# Reading a nanobody interface on a Sinirhodobacter nucleotidyltransferase

This site asks a binder to solve two chemical problems at once. One part of the surface is greasy and needs close-fitting, nonpolar side chains. Right beside it, acidic and basic residues sit so close together that a charge placed to attract one may repel its neighbor. The binder is a nanobody, which must cover both parts with three short loops and a little framework.

The target is a nucleotidyltransferase from Sinirhodobacter, possibly one domain of a longer protein. Both chains are numbered sequentially from their first residue, not by an antibody scheme.

Target sequence: MGDVPEKPSQALMQGRHVIRQLVAQHRASNPRVFGSVLRREDGEDSDLDILVDPMPQTTLFDLGGLQEALEEALDVRVDVRTPRDLPERVRYRVLSEAVPV

Starting nanobody: EVQLQESGGGLVQAGGSLRLSCAASGSIFDIYLMGWYRQAPGKQREVVAVINSYGLANYVDSVKGRFTISRDNAKNTVYLQMNSLKPEDTAVYYCNVEDGFGGRRREWGKGTLVTVSS

Backbone model:
């Protein structure tokens, strides 16, 4: 029995294994985190921002299902994105700064 | 604050067509994902189609080949072209948007009723 995380950085620390497992189960790979969690600026209402690489056959439903599964498992809000989903103006910076799970 | 307004619903005979529109307005910033969902009487809301910012689209199997989702990023509007309509497509159709980078925001429209008569 463990504590329920109050914010995304706690959920990440407690759930790295679960994140890797669920990402693989939803036809994606290379989970990385970005955003406020990296800068330790996250609060209870912040999202856990996860970046993944899709496979050629991966659908938006796979990615949406992954997001839902992560939210259920980690009990925090989760945003799942792929590199191409990132706005062009920040894509390079986010990709270079993202840290593996 | 993002506001969504669906339009284009109505009563149509089986085999007919309708085109739904949903315009997003307000404090919109880098809309990542837009989609159409539907809820039939007594059932849970289900996804119909989703489309991302660069036009990749996916459909639930029951509508593949009959429905086409598209979006106009300049107008922040998503469309659903529904062809070969069947009575089982009868539902309230809702649009949904997910904001992009820097914050997560999932917003729902009020819904537009589609009734397909047999």
């Amino acid at each position: 029995m463990g504590d329920v995380p109050e914010k995304p950085s706690q959920a990440l620390m407690q759930g790295r294994h679960v994140i890797r497992q669920l990402v693989a189960q939803h036809r994606a790979s290379n989970p990385r985190v970005f955003g406020s969690v990296l800068r330790r600026e996250d609060g209870e209402d912040s999202d856990l921002d996860i970046l993944v690489d899709p496979m050629p056959q991966t659908t938006l439903f796979d990615l949406g299902g992954l997001q839902e599964a992560l939210e259920e498992a980690l009990d925090v809000r989760v945003d799942v994105r792929t590199p191409r989903d990132l706005p062009e103006r920040v894509r390079y910076r986010v990709l270079s700064e993202a840290v593996p799970v | 604050e993002v506001q969504l307004q669906e339009s284009g619903g109505g009563l149509v005979q089986a085999g007919g067509s309708l085109r739904l529109s949903c315009a997003a307005s307000g404090s919109i910033f880098d809309i990542y994902l837009m989609g159409w969902y539907r809820q039939a009487p007594g059932k849970q809301r289900e996804v119909v189609a989703v489309i991302n910012s660069y036009g990749l689209a996916n459909y639930v199997d029951s509508v593949k080949g009959r429905f086409t989702i598209s979006r106009d990023n300049a107008k922040n509007t998503v469309y659903l072209q529904m062809n070969s309509l069947k009575p089982e497509d009868t539902a309230v159709y809702y649009c949904n948007v997910e904001d992009g980078f820097g914050g997560r925001r999932r917003e729902w429209g009020k819904g537009t009723l589609v009734t397909v008569s047999s």

Nothing here was measured: the structures are models, and each effect on binding is a computed verdict, drawn from how a structure prediction model judged the interface.

## The starting pose

In the starting model, CDR2 covered the target's greasy helix, with binder V50, N52, L56 and N58 against target L60 and F61. Binder L33 and V47 joined them from CDR1 and the framework. CDR3 reached the charged strand containing target D79 and R81, while binder F101 sat among target F34, P87, V90 and V94. Binder Y54 lay on target R84.

## The charged strand and the greasy helix

The first candidate carried E98K in CDR3, and the mutation was computed to be neutral, so the starting design remained the parent. E98 had formed a salt bridge with target R81 but also sat near D79, a like charge. K98 made no steady contact with the target. Nearby, binder Y54 gained a hydrogen bond to D85 and Y32 lost its packing on R81. A plausible reading is that losing the attraction to R81 was offset by losing the repulsion from D79.

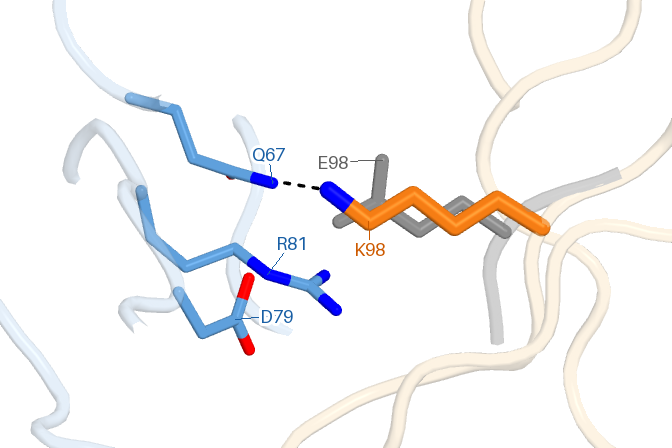
E98K with target residues Q67, D79 and R81; the old side chain is gray, the new one orange and the target blue. In every panel, a dashed line is a polar contact in that particular model; the text counts only contacts that most of the models share.

V50F+R104N came next, changing CDR2 and CDR3 together. The pair was computed to be strongly unfavorable, and the parent did not change. V50 had packed on target L60 and F61, while R104 had packed on D47 and formed salt bridges with D47 and E71, despite lying near the like-charged R77. The model could not settle the candidate into a dependable position, so its new contacts cannot be read. Phenylalanine is much bulkier than valine, and asparagine lacks arginine's charge; this result alone cannot say which change mattered.

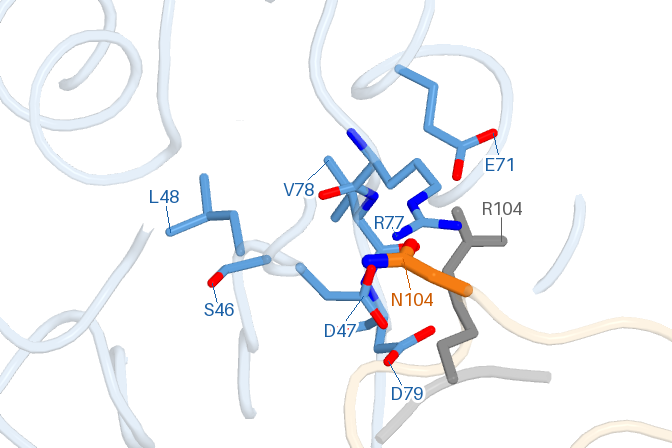
R104N laid onto the earlier design's pose, with target residues S46, D47, L48, E71, R77, V78 and D79.

In CDR2, N58T was computed to be unfavorable, a plain loss that left the parent in place. N58 had packed on target T59, L60 and F61, with its side chain hydrogen-bonded to the backbone of L60. T58 kept all of those contacts. The only listed loss was elsewhere, where binder Y32 gave up its hydrogen bond to D85. The contacts therefore explain little, although threonine is smaller than asparagine and lacks its amide.

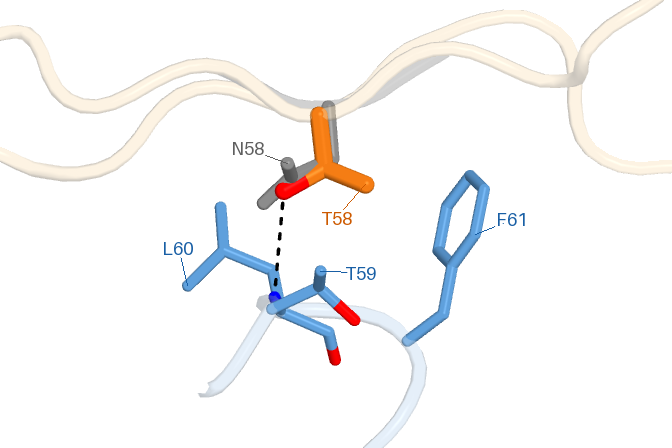
N58T with target residues T59, L60 and F61.

## The helix arginine and the far side of CDR3

Y54L replaced the CDR2 tyrosine that packed on target R84. This mutation was computed to be strongly unfavorable, and the parent stood. No reliable placement emerged for the candidate, so L54 cannot be assigned contacts. The likely reason is that leucine offers neither the flat aromatic ring nor the hydroxyl of tyrosine, both of which suit an arginine-rich surface.

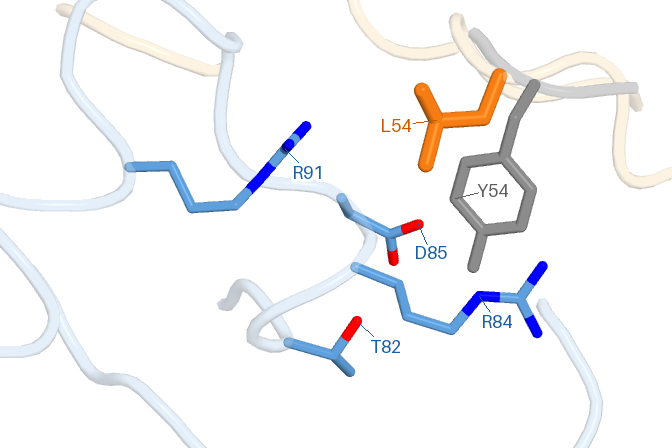
Y54L with target residues T82, R84, D85 and R91.

The following candidate combined E98K+G102E, both in CDR3. Together they were computed to be favorable, and both were carried forward into a new parent. G102 had made no steady contact, whereas E102 packed on target G35 and formed a salt bridge with R39. K98 only grazed Q67. Around them, binder Y32 exchanged its hydrogen bond to D85 for one to D79, and R104 gained a hydrogen bond to the backbone of V78. The new pairing of opposite charges at R39 is a reasonable explanation, especially as E98K alone had been neutral, but G102E had not been tested by itself.

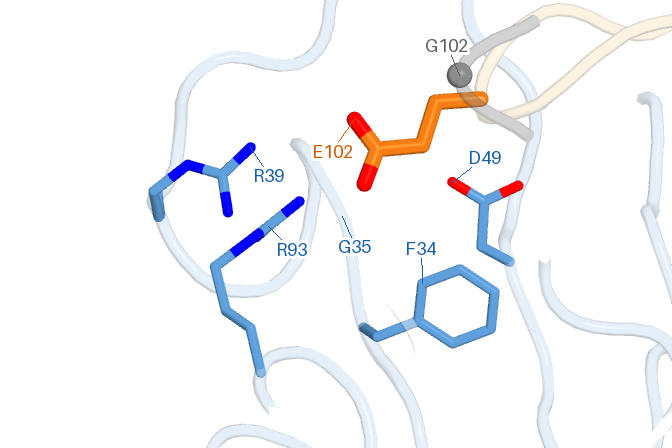
G102E with target residues F34, G35, R39, D49 and R93.

## The strand seen from CDR1 and CDR3

On that parent, Y32Q changed a CDR1 residue facing the charged strand. It was computed to be favorable and became part of the next parent. Y32 had hydrogen-bonded to target D79 and packed on R81. Q32 instead packed on and hydrogen-bonded to both R81 and D85. Binder D30 also gained a salt bridge with R81, and K98 a hydrogen bond to the backbone of V80, though K98 now lay near the like-charged R81. F101 lost its packing on V94. Glutamine's uncharged, polar amide probably suits this spot because it can hydrogen-bond to both basic and acidic neighbors.

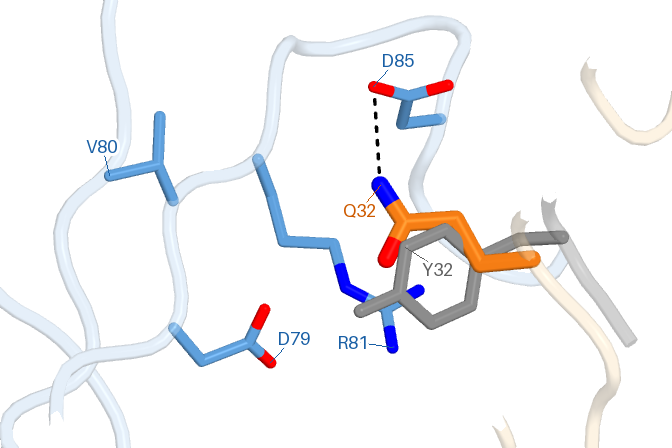
Y32Q with target residues D79, V80, R81 and D85.

R104M then removed a positive charge from CDR3. The model computed this mutation to be favorable, and M104 joined the parent. R104 had formed salt bridges with target E71 and D79 and a side-chain hydrogen bond to the backbone of V78. M104 gave these up but kept its packing on D79 and its backbone hydrogen bond to D47, adding another to R77. Binder G103 gained a backbone hydrogen bond to D47, while Q32 lost its bond to R81. The contact changes do not fully account for the gain. One tentative reason is that neutral methionine avoids repulsion from R77, which the arginine had approached in the starting model.

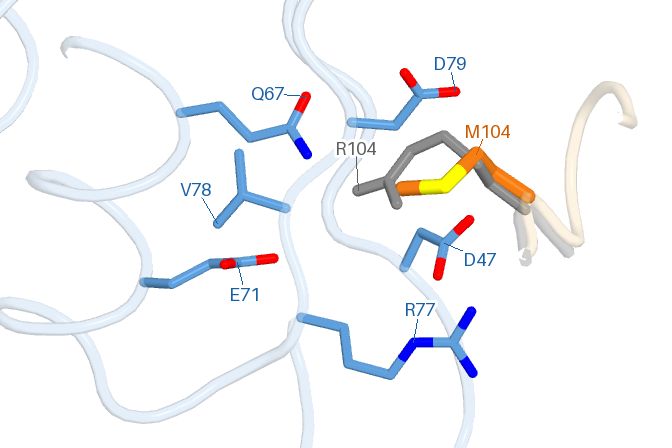
R104M with target residues D47, Q67, E71, R77, V78 and D79.

## The greasy helix and the nonpolar contacts of CDR3

L56E put an acid in CDR2 where leucine had packed on target L60. It was computed to be neutral, and the parent kept L56. E56 formed a salt bridge with R84 in place of the nonpolar contact, and binder Y54 gained a hydrogen bond to the backbone of R84. The new charge pairing may simply have compensated for the lost packing.

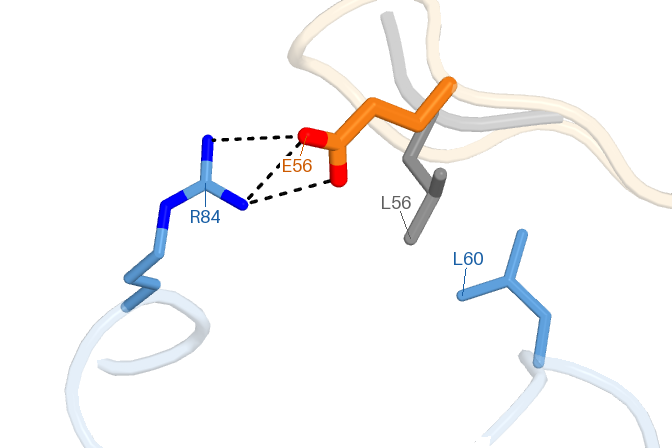
L56E with target residues L60 and R84.

F101T tested the large aromatic side chain of CDR3. The mutation was computed to be strongly unfavorable, leaving the parent unchanged. F101 had packed on target F34, L86, P87 and V90, but T101 made no steady contact. Its neighbors suffered too: E102 lost both G35 and R39, and G103 lost its backbone hydrogen bond to D47. Threonine is probably too small and too polar to replace phenylalanine among these mostly nonpolar residues.

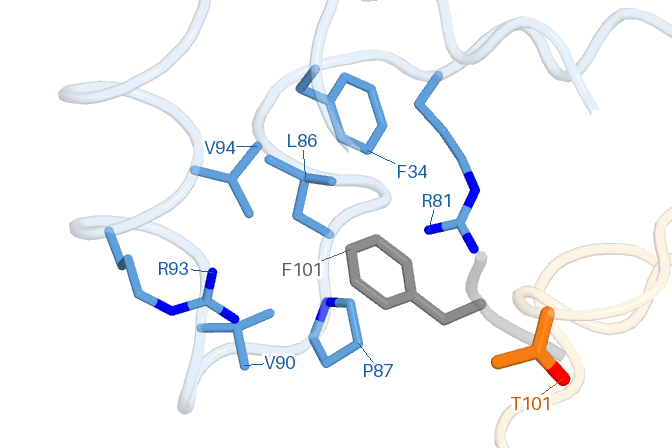
F101T with target residues F34, R81, L86, P87, V90, R93 and V94.

L56F+G100S altered CDR2 and CDR3 together. The pair was computed to be strongly unfavorable, so neither mutation was kept. L56 had packed on target L60, and the backbone of G100 had hydrogen-bonded to R81. The model gave no trustworthy arrangement for F56 or S100. Both replacements add bulk, but the result does not reveal whether one or both caused the failure.

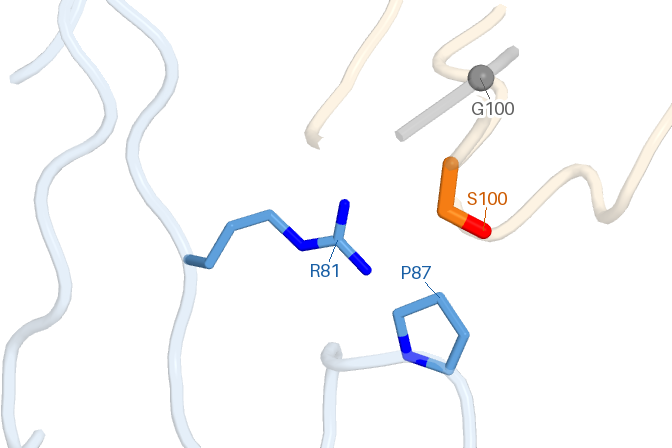
G100S with target residues R81 and P87.

## The edge of CDR2 and the paired charges

At the margin of CDR2, Y59D was computed to be neutral, and the parent still carried Y59. The tyrosine had made only slight contact with target F61, and so did D59. Binder V60 gained packing on F61. A side chain this lightly engaged probably has little influence, even when it acquires a charge.

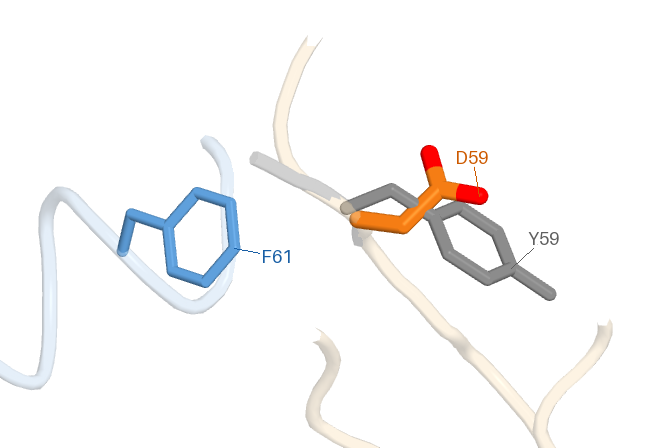
Y59D with target residue F61.

Y54D+M104R changed the residue over target R84 and restored the original arginine at 104. This combination was computed to be strongly unfavorable, and the parent was retained. D54 replaced packing on R84 with a salt bridge. R104 kept the backbone hydrogen bonds to D47 and R77, and added a salt bridge with E71 and a hydrogen bond to the backbone of V78, but again lay near the like-charged R77. Binder D30 gained packing on P87, and G103 lost its bond to D47. The added contacts do not explain so large a loss. Losing the aromatic ring at 54 may have contributed, but the two effects cannot be separated.

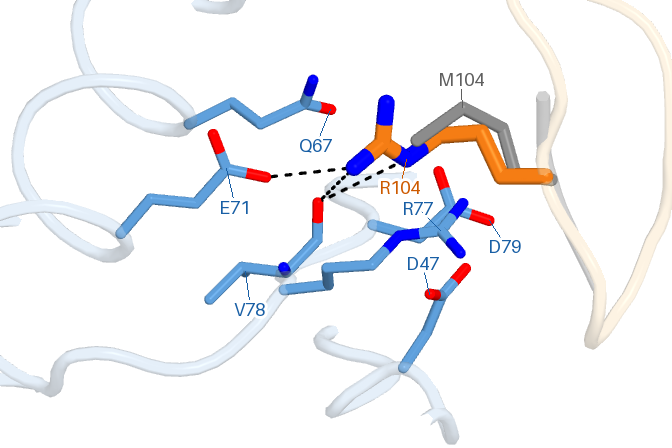
M104R with target residues D47, Q67, E71, R77, V78 and D79.

E102G returned that CDR3 position to glycine. The reversal was computed to be strongly unfavorable, and E102 stayed in the parent. The packing on target G35 and the salt bridge with R39 disappeared, and G102 merely brushed D47, R77 and D79. F101 also lost its packing on F34, P87 and V90, while binder R106 came near the like-charged R77. Glycine has no side chain with which to pair with R39, so the loss of that charge pairing is a likely cause.

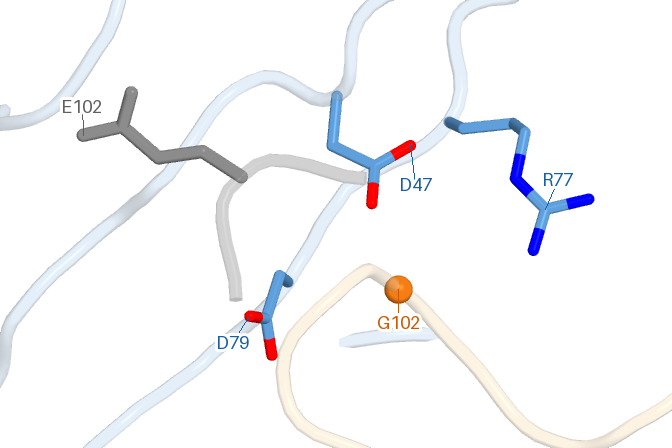
E102G, with the old binder laid onto the new pose and target residues D47, R77 and D79.

## The helix patch, the CDR2 edge and the CDR3 turn

V50F was now examined alone. It was computed to be strongly unfavorable, and V50 remained in the parent. The valine had packed on target L60 and F61, but the model found no convincing position for the phenylalanine version. The added bulk is the likeliest problem. This also shows that the earlier pair's failure did not require R104N, though it does not clear that mutation.

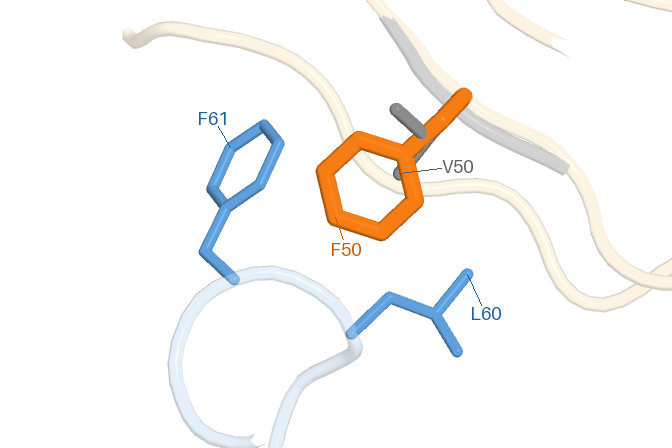
V50F laid onto the earlier design's pose, with target residues L60 and F61.

Y59I exchanged the peripheral tyrosine for a nonpolar, nonaromatic residue. The mutation was computed to be neutral, and the parent was not replaced. I59 touched target F61 as lightly as Y59 had. Together with Y59D, this suggests that the chemistry of the side chain matters little here.

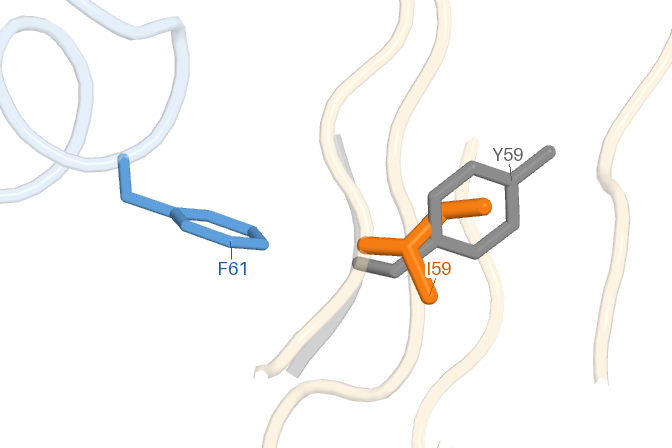
Y59I with target residue F61.

G103A added a methyl group in CDR3 and was computed to be neutral, so the parent kept its glycine. G103 had made a backbone hydrogen bond to target D47, whereas A103 only skimmed that residue. The bond apparently contributed little to the predicted binding.

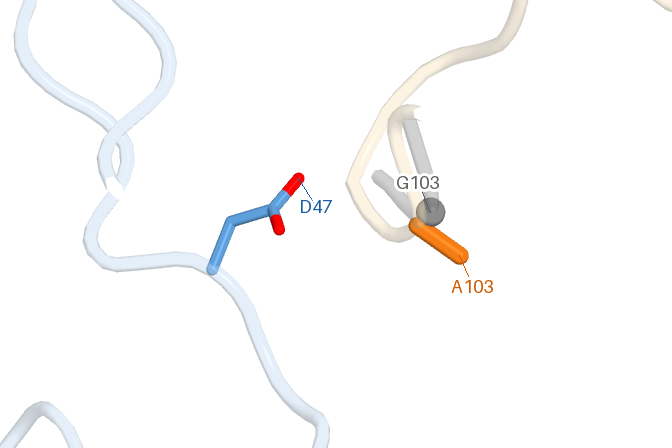
G103A with target residue D47.

## The final interface

The best design overall was the parent carrying Y32Q, E98K, G102E and R104M. Relative to the starting nanobody, the combined changes were computed to be strongly favorable, and the model was confident of the interface.

Final nanobody: EVQLQESGGGLVQAGGSLRLSCAASGSIFDIQLMGWYRQAPGKQREVVAVINSYGLANYVDSVKGRFTISRDNAKNTVYLQMNSLKPEDTAVYYCNVKDGFEGMRREWGKGTLVTVSS

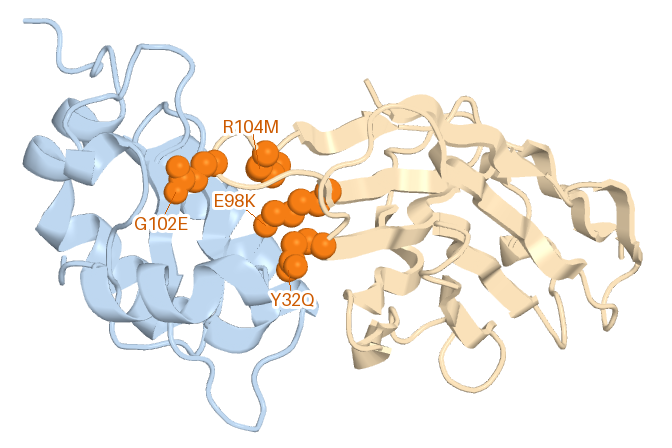
The whole final complex, with the target pale blue, the binder pale orange and the side chains that differ from the start shown as orange spheres.

## What this target wants from a binder

On the greasy helix, the predictions favor compact V50 against target L60 and F61, and advise against phenylalanine there. They favor N58 over threonine, although the contacts do not show why. Position 56 accepted leucine or glutamate equally well; phenylalanine there was tested only within a failed pair.

Across target F34, L86, P87 and V90, the predictions favor a large aromatic side chain, F101, over small, polar threonine. Beside it, they favor an acid at 102 to pair with R39, a conclusion strengthened when restoring glycine was heavily penalized.

Over target R84, tyrosine at 54 is favored. Leucine failed alone, and aspartate failed alongside M104R despite forming a salt bridge, so a charge pairing may not replace the ring.

Along the charged strand, the predictions favor polar, uncharged Q32 near R81 and D85, and neutral M104 over arginine near D47, R77 and D79. K98 is acceptable and, in the final model, forms a salt bridge with D79, but its own benefit remains unproven. Positions 59 and 103 tolerated the changes tried and appear to offer freedom rather than binding strength. The broader lesson is to match the whole neighborhood: in these predictions, additional salt bridges did not reliably make a better binder.